Designing an antibody against a Knr4/Smi1-like protein

The target is a Knr4/Smi1-like domain-containing protein from Bacteroidota: MKNIDKNAAPSSEEIEIFLKQVDFILPDGFISFFKETNGADISTDENYILLWALTDMMDMNKDYKVQDYAPEFFIFGSDGGNTALAIEKITGDIYEMPFIGMSNDAAIFKNNSFKEFIEDI

The starting antibody Fv, numbered sequentially along each chain (H: marks heavy, L: light, and target residues have no prefix): VH: EVQLVQSGAEVKKPGASVKVSCKASGYTFTSYFIHWVRQAPGQGLEWIGGINLKNGIPFYRRKFQGRVTMTADTSTSTVYMELSSLRSEDTAVYYCARGSGDSKFYFDYWGQGTLVTVSS VL: DVQVTQSPSSLSASVGDRVTITCRSSQSLKIEKLHNFLSWYLHKPGKAPQLLIYEASKRASGVPDRFSGSGSGTDFTLTISSLQPEDFATYYCQQYLVNPLTFGQGTKVEIK

Predicted complex (target, then binder):
């Protein structure tokens, strides 16, 4: 059984700031999702996924130094443990990667569509 | 004045590769993205991909993933696009274009174009 | 992929005519209370494309006042208020909200 705890929509200012800061083109479905829900907790019997609010994404990429350790990726959430959810900037594909030991080479492919990734959680 | 000057026309055989250059001047090279757009004969404009020149990371249209490589040389303010495994449908005029200011994804200045002809 | 579809594919017009070209997107290009992520280009054979309009309605630097863009969400219009000899060209809309970046198929404006 999937339980989704959705945050309120972000303000237009939060969206504008986010779009100005992102240095790659976002995959289809990403903005459609986050403009309605500024992050979410997704729980199943077996899994937990935390999707961060737009402003938290920018802070997390900065705080984990993703531009230094895995510059080909942008992290947007986690599994609540050591696994980050990431977008590969080159393709827009969805990956997982470790927070500890983060590198481009440590990324593991999950889905070639953000929409399908969200639907398949 | 912003200028993007591309390398000259190329004639290639199927299966070969082509590398087109785009030299930028008149602005701070690393502050903008450079994109590549092509037009096959009788067709419209087709986006191929682009490159963030601050960090050197490209992004490609999925159709070209695996066949295209975009690189840059900041010391010469030059971007390169290499397309491999050429086939006749790759015959086109290839344009480099500068991604605009804050949005980065509409194109305010364009190179003059480079004709690439792929023929047996 | 977000599709943008132009209408008409071609048209014939005379100098001085008012010309309208439409662009329809398969999904909304508007972020609420922000702008629309749509641009327009002019392209003549043998020349580089030229940016005319960005954010659906803003004219690029150096573009004459006779060019205007309007519309929001999924439906957009480029208007040339009084067609000039140099305006006979092919016009393209482009969405820049999501990967991949996509262009309309083009609208050829020909002299009658």

All structures and effects here come from computed predictions and their comparison, not from measurements.

What happens on changing H:phenylalanine 33 to valine and L:phenylalanine 37 to arginine? The two rings rest against the target's Asp23 and Leu19, respectively.

Result: The modelled interaction gets much weaker, with no reliable placement of the antibody. Lost ring packing or a charge beside nonpolar Leu19 could be responsible. The start remains the parent sequence, on which the next design is built.

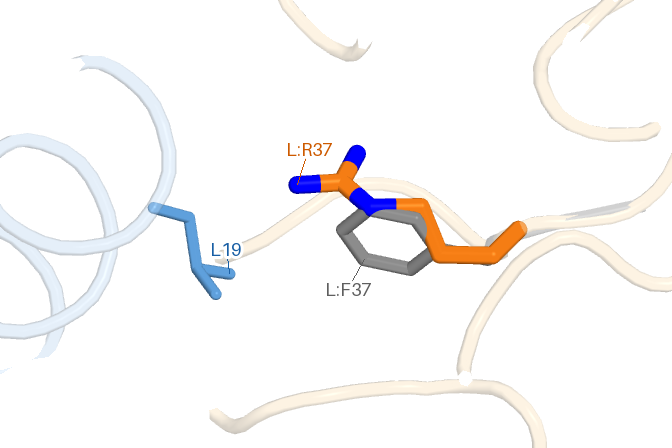
L:phenylalanine 37 (gray) to arginine (orange), overlaid on the parent's pose near target Leu19 (blue). Only one of the repeated predictions is pictured each time, with dashes for its possible hydrogen bonds; the text follows the consensus of the predictions, so the two can differ.

How about L:histidine 35 to asparagine with L:asparagine 99 to leucine? L:His35 has no consistent target contact, while L:Asn99 lies against Ile25 and shares a backbone hydrogen bond with Leu26.

Result: This is a far poorer predicted binder and is set aside. Its position is too uncertain to read contacts from, and either edit could be the cause.

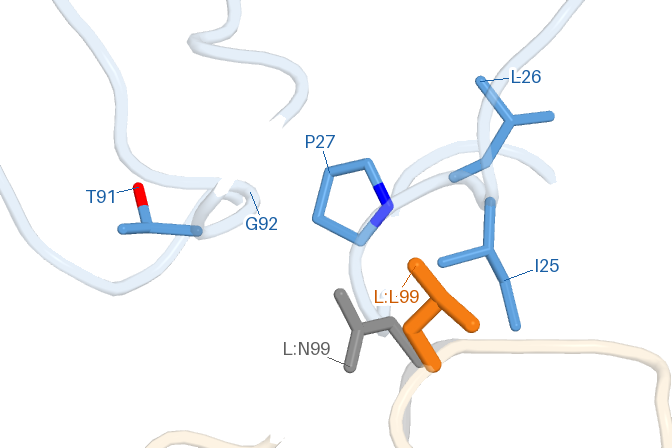
L:asparagine 99 to leucine, overlaid on the parent's pose near Ile25, Leu26 and Thr91.

What if L:asparagine 99 to leucine comes instead with L:leucine 34 to arginine? L:Leu34, in the first light-chain loop, covers Ser12, Ile15 and Glu16 on a target helix.

Result: The pair is predicted to destabilize the complex severely, leaving no dependable pose, and is dropped. Arginine may fit the helix poorly, but the shared edit at L:Asn99 is also a suspect.

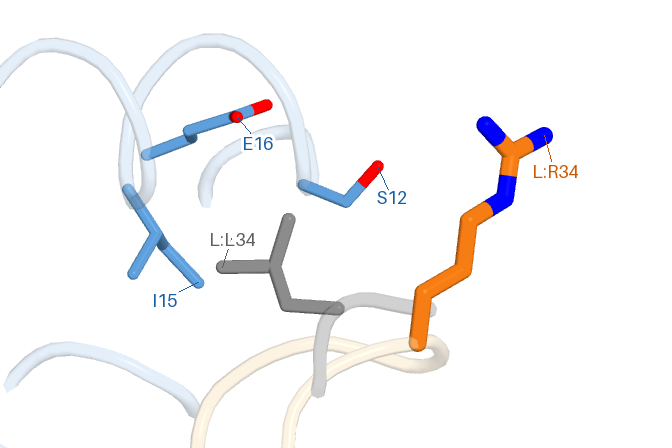
L:leucine 34 to arginine, overlaid on the parent's pose near Ser12, Ile15 and Glu16.

Does changing L:lysine 33 to glycine matter? This lysine, in the same loop as L:Leu34, only grazes Ser12.

Result: The design is predicted to bind much more tightly and becomes the parent sequence. Contacts do not explain why: glycine also just grazes Ser12, and H:Arg62 loses a hydrogen bond to the Asn112 backbone. Glycine's flexibility may let the loop sit against the helix with less strain.

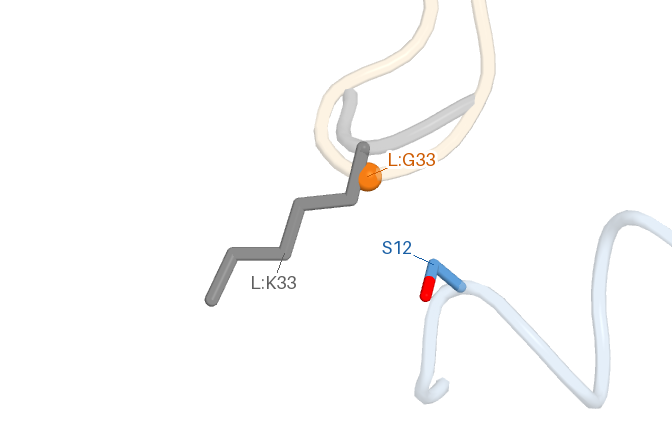
L:lysine 33 to glycine, beside Ser12.

What follows from H:isoleucine 57 to valine plus L:histidine 35 to glycine? H:Ile57, in the second heavy-chain loop, leans on Lys89, while L:His35 still lacks a steady partner.

Result: Predicted binding is far weaker, with no trustworthy pose, so the parent sequence stays. Valine may reach Lys89 less well, or the histidine may help shape its loop.

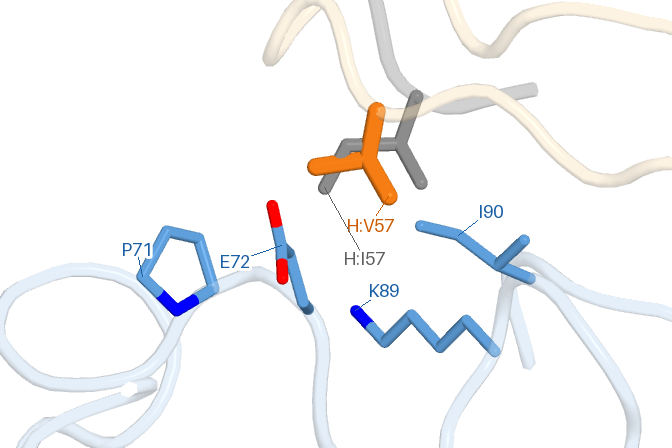
H:isoleucine 57 to valine, near Pro71, Glu72, Lys89 and Ile90.

How does the antibody respond to H:phenylalanine 105 to tyrosine and L:glycine 33 to alanine? The ring, in the third heavy-chain loop, touches Ile25, and the glycine brushes Ser12.

Result: The modelled interaction weakens sharply, and neither edit is kept. Tyrosine retains Ile25 and adds hydrogen bonds to the Phe24 and Ile25 backbone, and alanine still brushes Ser12. However, L:Leu34 loses Ile15, L:Leu97 loses Ile31 and L:Val98 loses Asp28. The lost light-chain packing may outweigh the new bonds.

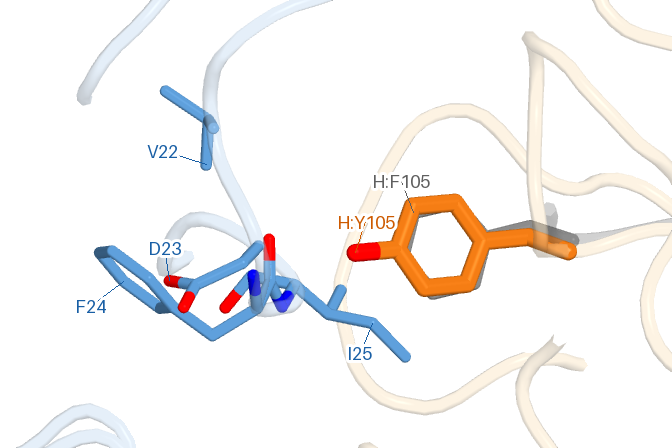
H:phenylalanine 105 to tyrosine, beside Val22 through Ile25.

What comes of H:proline 58 to methionine with L:lysine 30 to leucine? The proline sits against Ile90 in a target loop, and the lysine just reaches Lys35 on a helix.

Result: This better predicted binder becomes the parent sequence. Methionine only skims Ile90, while L:Leu30 hydrogen-bonds to Lys35 through its backbone. L:Ile31 gains contact with the target's Ile31, and H:Gln65 leaves Thr91. Removing a positive charge near Lys35 may help, though the two edits' effects cannot be separated.

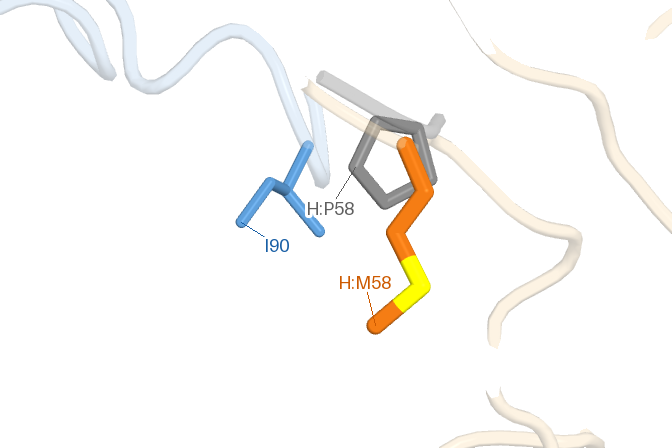
H:proline 58 to methionine, beside Ile90.

What do L:phenylalanine 37 to serine and L:leucine 101 to glutamate do? The original side chains meet Leu19 and Ile25, respectively.

Result: They are predicted to destabilize the complex greatly and are discarded. No clear binding arrangement emerges, plausibly because polar and charged groups make poor partners for these hydrophobic residues.

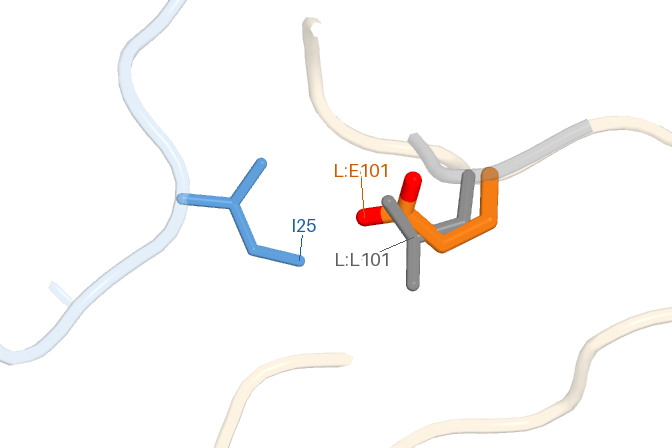
L:leucine 101 to glutamate, overlaid on the parent's pose near Ile25.

What does L:asparagine 99 to leucine do alone? In the third light-chain loop, the asparagine still touches Ile25 and pairs backbones with Leu26.

Result: This edit suffices to make a much poorer predicted binder with no settled pose, so asparagine stays. Leucine has the same backbone groups, which suggests that the asparagine side chain helps hold the loop in position for pairing.

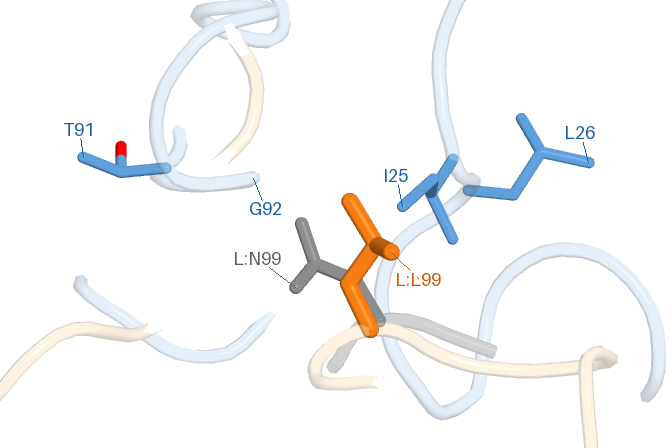
L:asparagine 99 to leucine, overlaid on the parent's pose near Ile25, Leu26, Thr91 and Gly92.

Where do H:leucine 53 to proline and H:phenylalanine 105 to glutamine lead? The leucine makes no lasting target contact, while the ring here touches Phe24 and Ile25.

Result: The pair is predicted to stabilize the complex and enters the parent sequence. Proline likewise has no steady contact, glutamine keeps Ile25, and H:Ile57 picks up Lys89. Lost are the H:Asn52 hydrogen bond to Asp23, the H:Asp102 salt bridge to Lys20 and the L:Ile31 contact with target Ile31. These shifts do not account for the gain, though proline might usefully stiffen its loop.

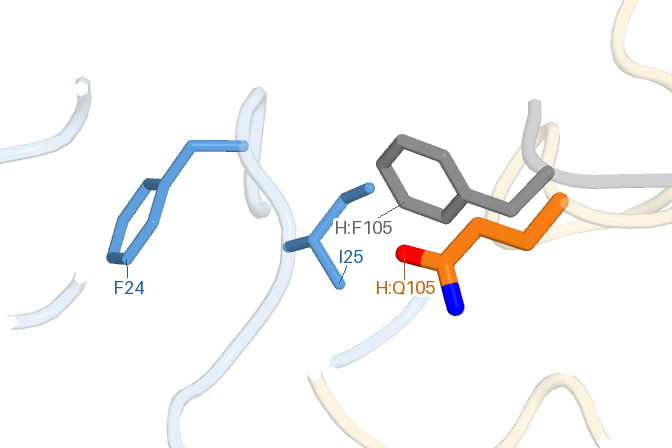
H:phenylalanine 105 to glutamine, beside Phe24 and Ile25.

What about H:phenylalanine 59 to methionine and H:aspartate 102 to tryptophan? The ring spans Ile25 and Ile90. The aspartate lies against Lys20, close to the like charge of Glu16.

Result: The design is predicted to bind far more weakly and is not retained. Methionine touches Phe24 and Ile25 but misses Ile90, and tryptophan hardly reaches Lys20 and Val22. Although L:Ile31 regains target Ile31, H:Trp47 loses Ile25 and L:Phe37 loses Leu19. Losing the bridging ring or adding tryptophan's bulk may disturb the wider fit.

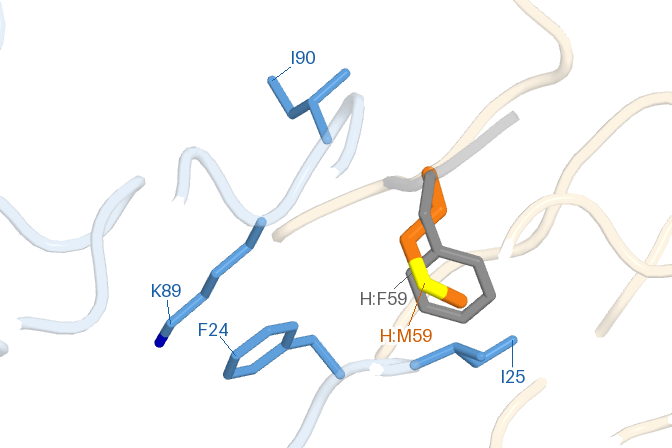
H:phenylalanine 59 to methionine, near Phe24, Ile25, Lys89 and Ile90.

How do H:aspartate 102 to threonine and L:asparagine 99 to alanine fare? The aspartate neighbors Glu16 and Lys20, and the asparagine contacts Ile25 and Leu26.

Result: A much weaker modelled interaction, with no reliable pose, leaves the parent sequence unchanged. This fits a need for L:Asn99, although threonine may contribute.

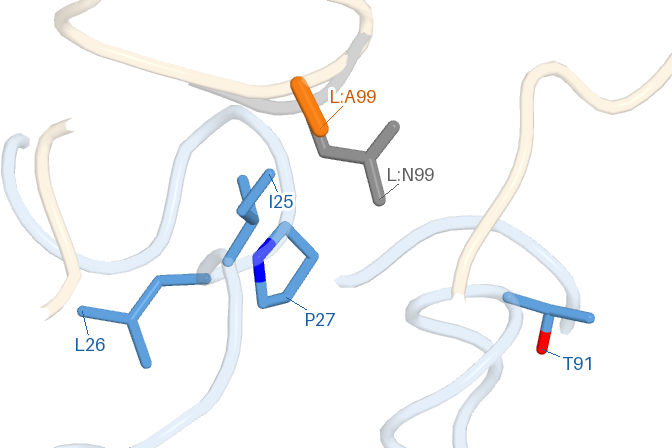
L:asparagine 99 to alanine, overlaid on the parent's pose near Ile25, Leu26 and Pro27.

What is the effect of L:leucine 101 to methionine? The leucine presses against Ile25.

Result: The design is a poorer predicted binder, so leucine remains. Methionine keeps Ile25, H:Asn52 gains a hydrogen bond to the Asp23 backbone, and L:Ile31 replaces L:Leu97 against target Ile31. Leucine's particular shape may fit better than a longer, flexible chain.

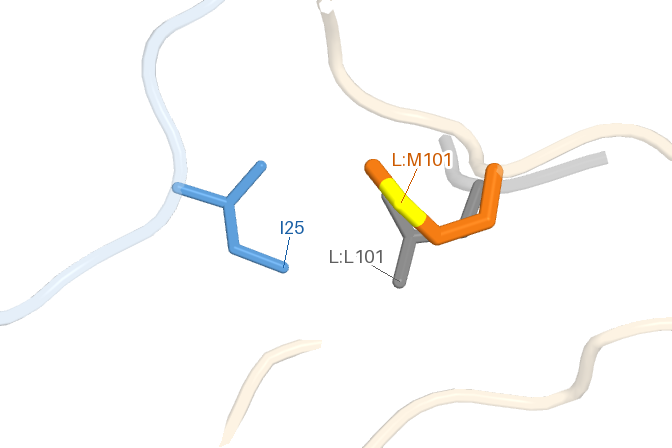
L:leucine 101 to methionine, beside Ile25.

What happens with H:aspartate 102 to isoleucine? The aspartate, in the third heavy-chain loop, still touches Lys20 near Glu16.

Result: Predicted binding is essentially unchanged, and the parent sequence stands. Isoleucine contacts Leu19 and Lys20. Added packing and relief from Glu16 repulsion may be offset by lost attraction to Lys20.

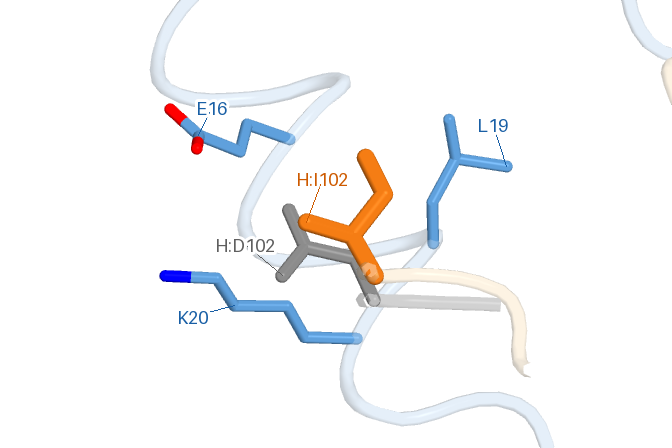
H:aspartate 102 to isoleucine, near Glu16, Leu19 and Lys20.

What do H:asparagine 52 to histidine and L:leucine 101 to isoleucine bring? The asparagine lightly touches Asp23, and the leucine rests on Ile25.

Result: The modelled interaction gets far weaker, and both edits are dropped. Histidine lies against Asp23 and isoleucine keeps Ile25, while H:Ile57 loses Glu72. These modest shifts hardly explain the drop, though histidine's bulk or isoleucine's different branching may strain the fit.

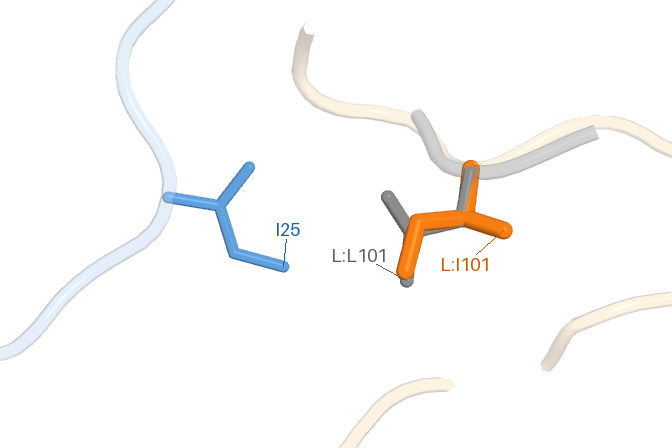
L:leucine 101 to isoleucine, beside Ile25.

The best design overall is predicted to bind far more tightly than the start. It carries H:Pro53, H:Met58, H:Gln105, L:Leu30 and L:Gly33: VH: EVQLVQSGAEVKKPGASVKVSCKASGYTFTSYFIHWVRQAPGQGLEWIGGINPKNGIMFYRRKFQGRVTMTADTSTSTVYMELSSLRSEDTAVYYCARGSGDSKQYFDYWGQGTLVTVSS VL: DVQVTQSPSSLSASVGDRVTITCRSSQSLLIEGLHNFLSWYLHKPGKAPQLLIYEASKRASGVPDRFSGSGSGTDFTLTISSLQPEDFATYYCQQYLVNPLTFGQGTKVEIK

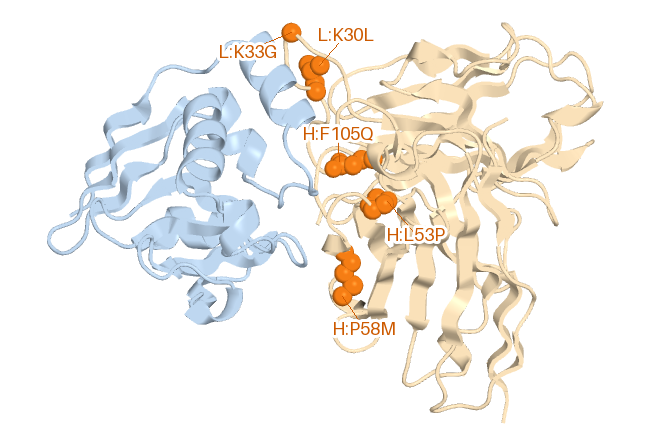
The final complex, with the target pale blue, the antibody pale orange and side chains that differ from the start as orange spheres.

The predictions favor a largely hydrophobic cradle around target Ile25, formed by H:Trp47, H:Phe59 and L:Leu101 together with H:Gln105 and L:Asn99. Single edits support keeping L:Asn99 and L:Leu101 in particular. The helix bearing Ile15 and Leu19 takes nonpolar L:Ile31, L:Leu34 and L:Phe37, with flexible L:Gly33 in their loop. Backbone hydrogen bonds join L:Asn99 to Leu26 and H:Tyr60 to Ile90, while H:Phe33 and H:Asn55 meet Asp23 and positive H:Arg62 pairs with Asp93. H:Asp102 can give way to isoleucine. Paired edits argue, less directly, against placing polar or charged side chains at L:Phe37 and L:Leu101, and against trading broad packing for extra local hydrogen bonds.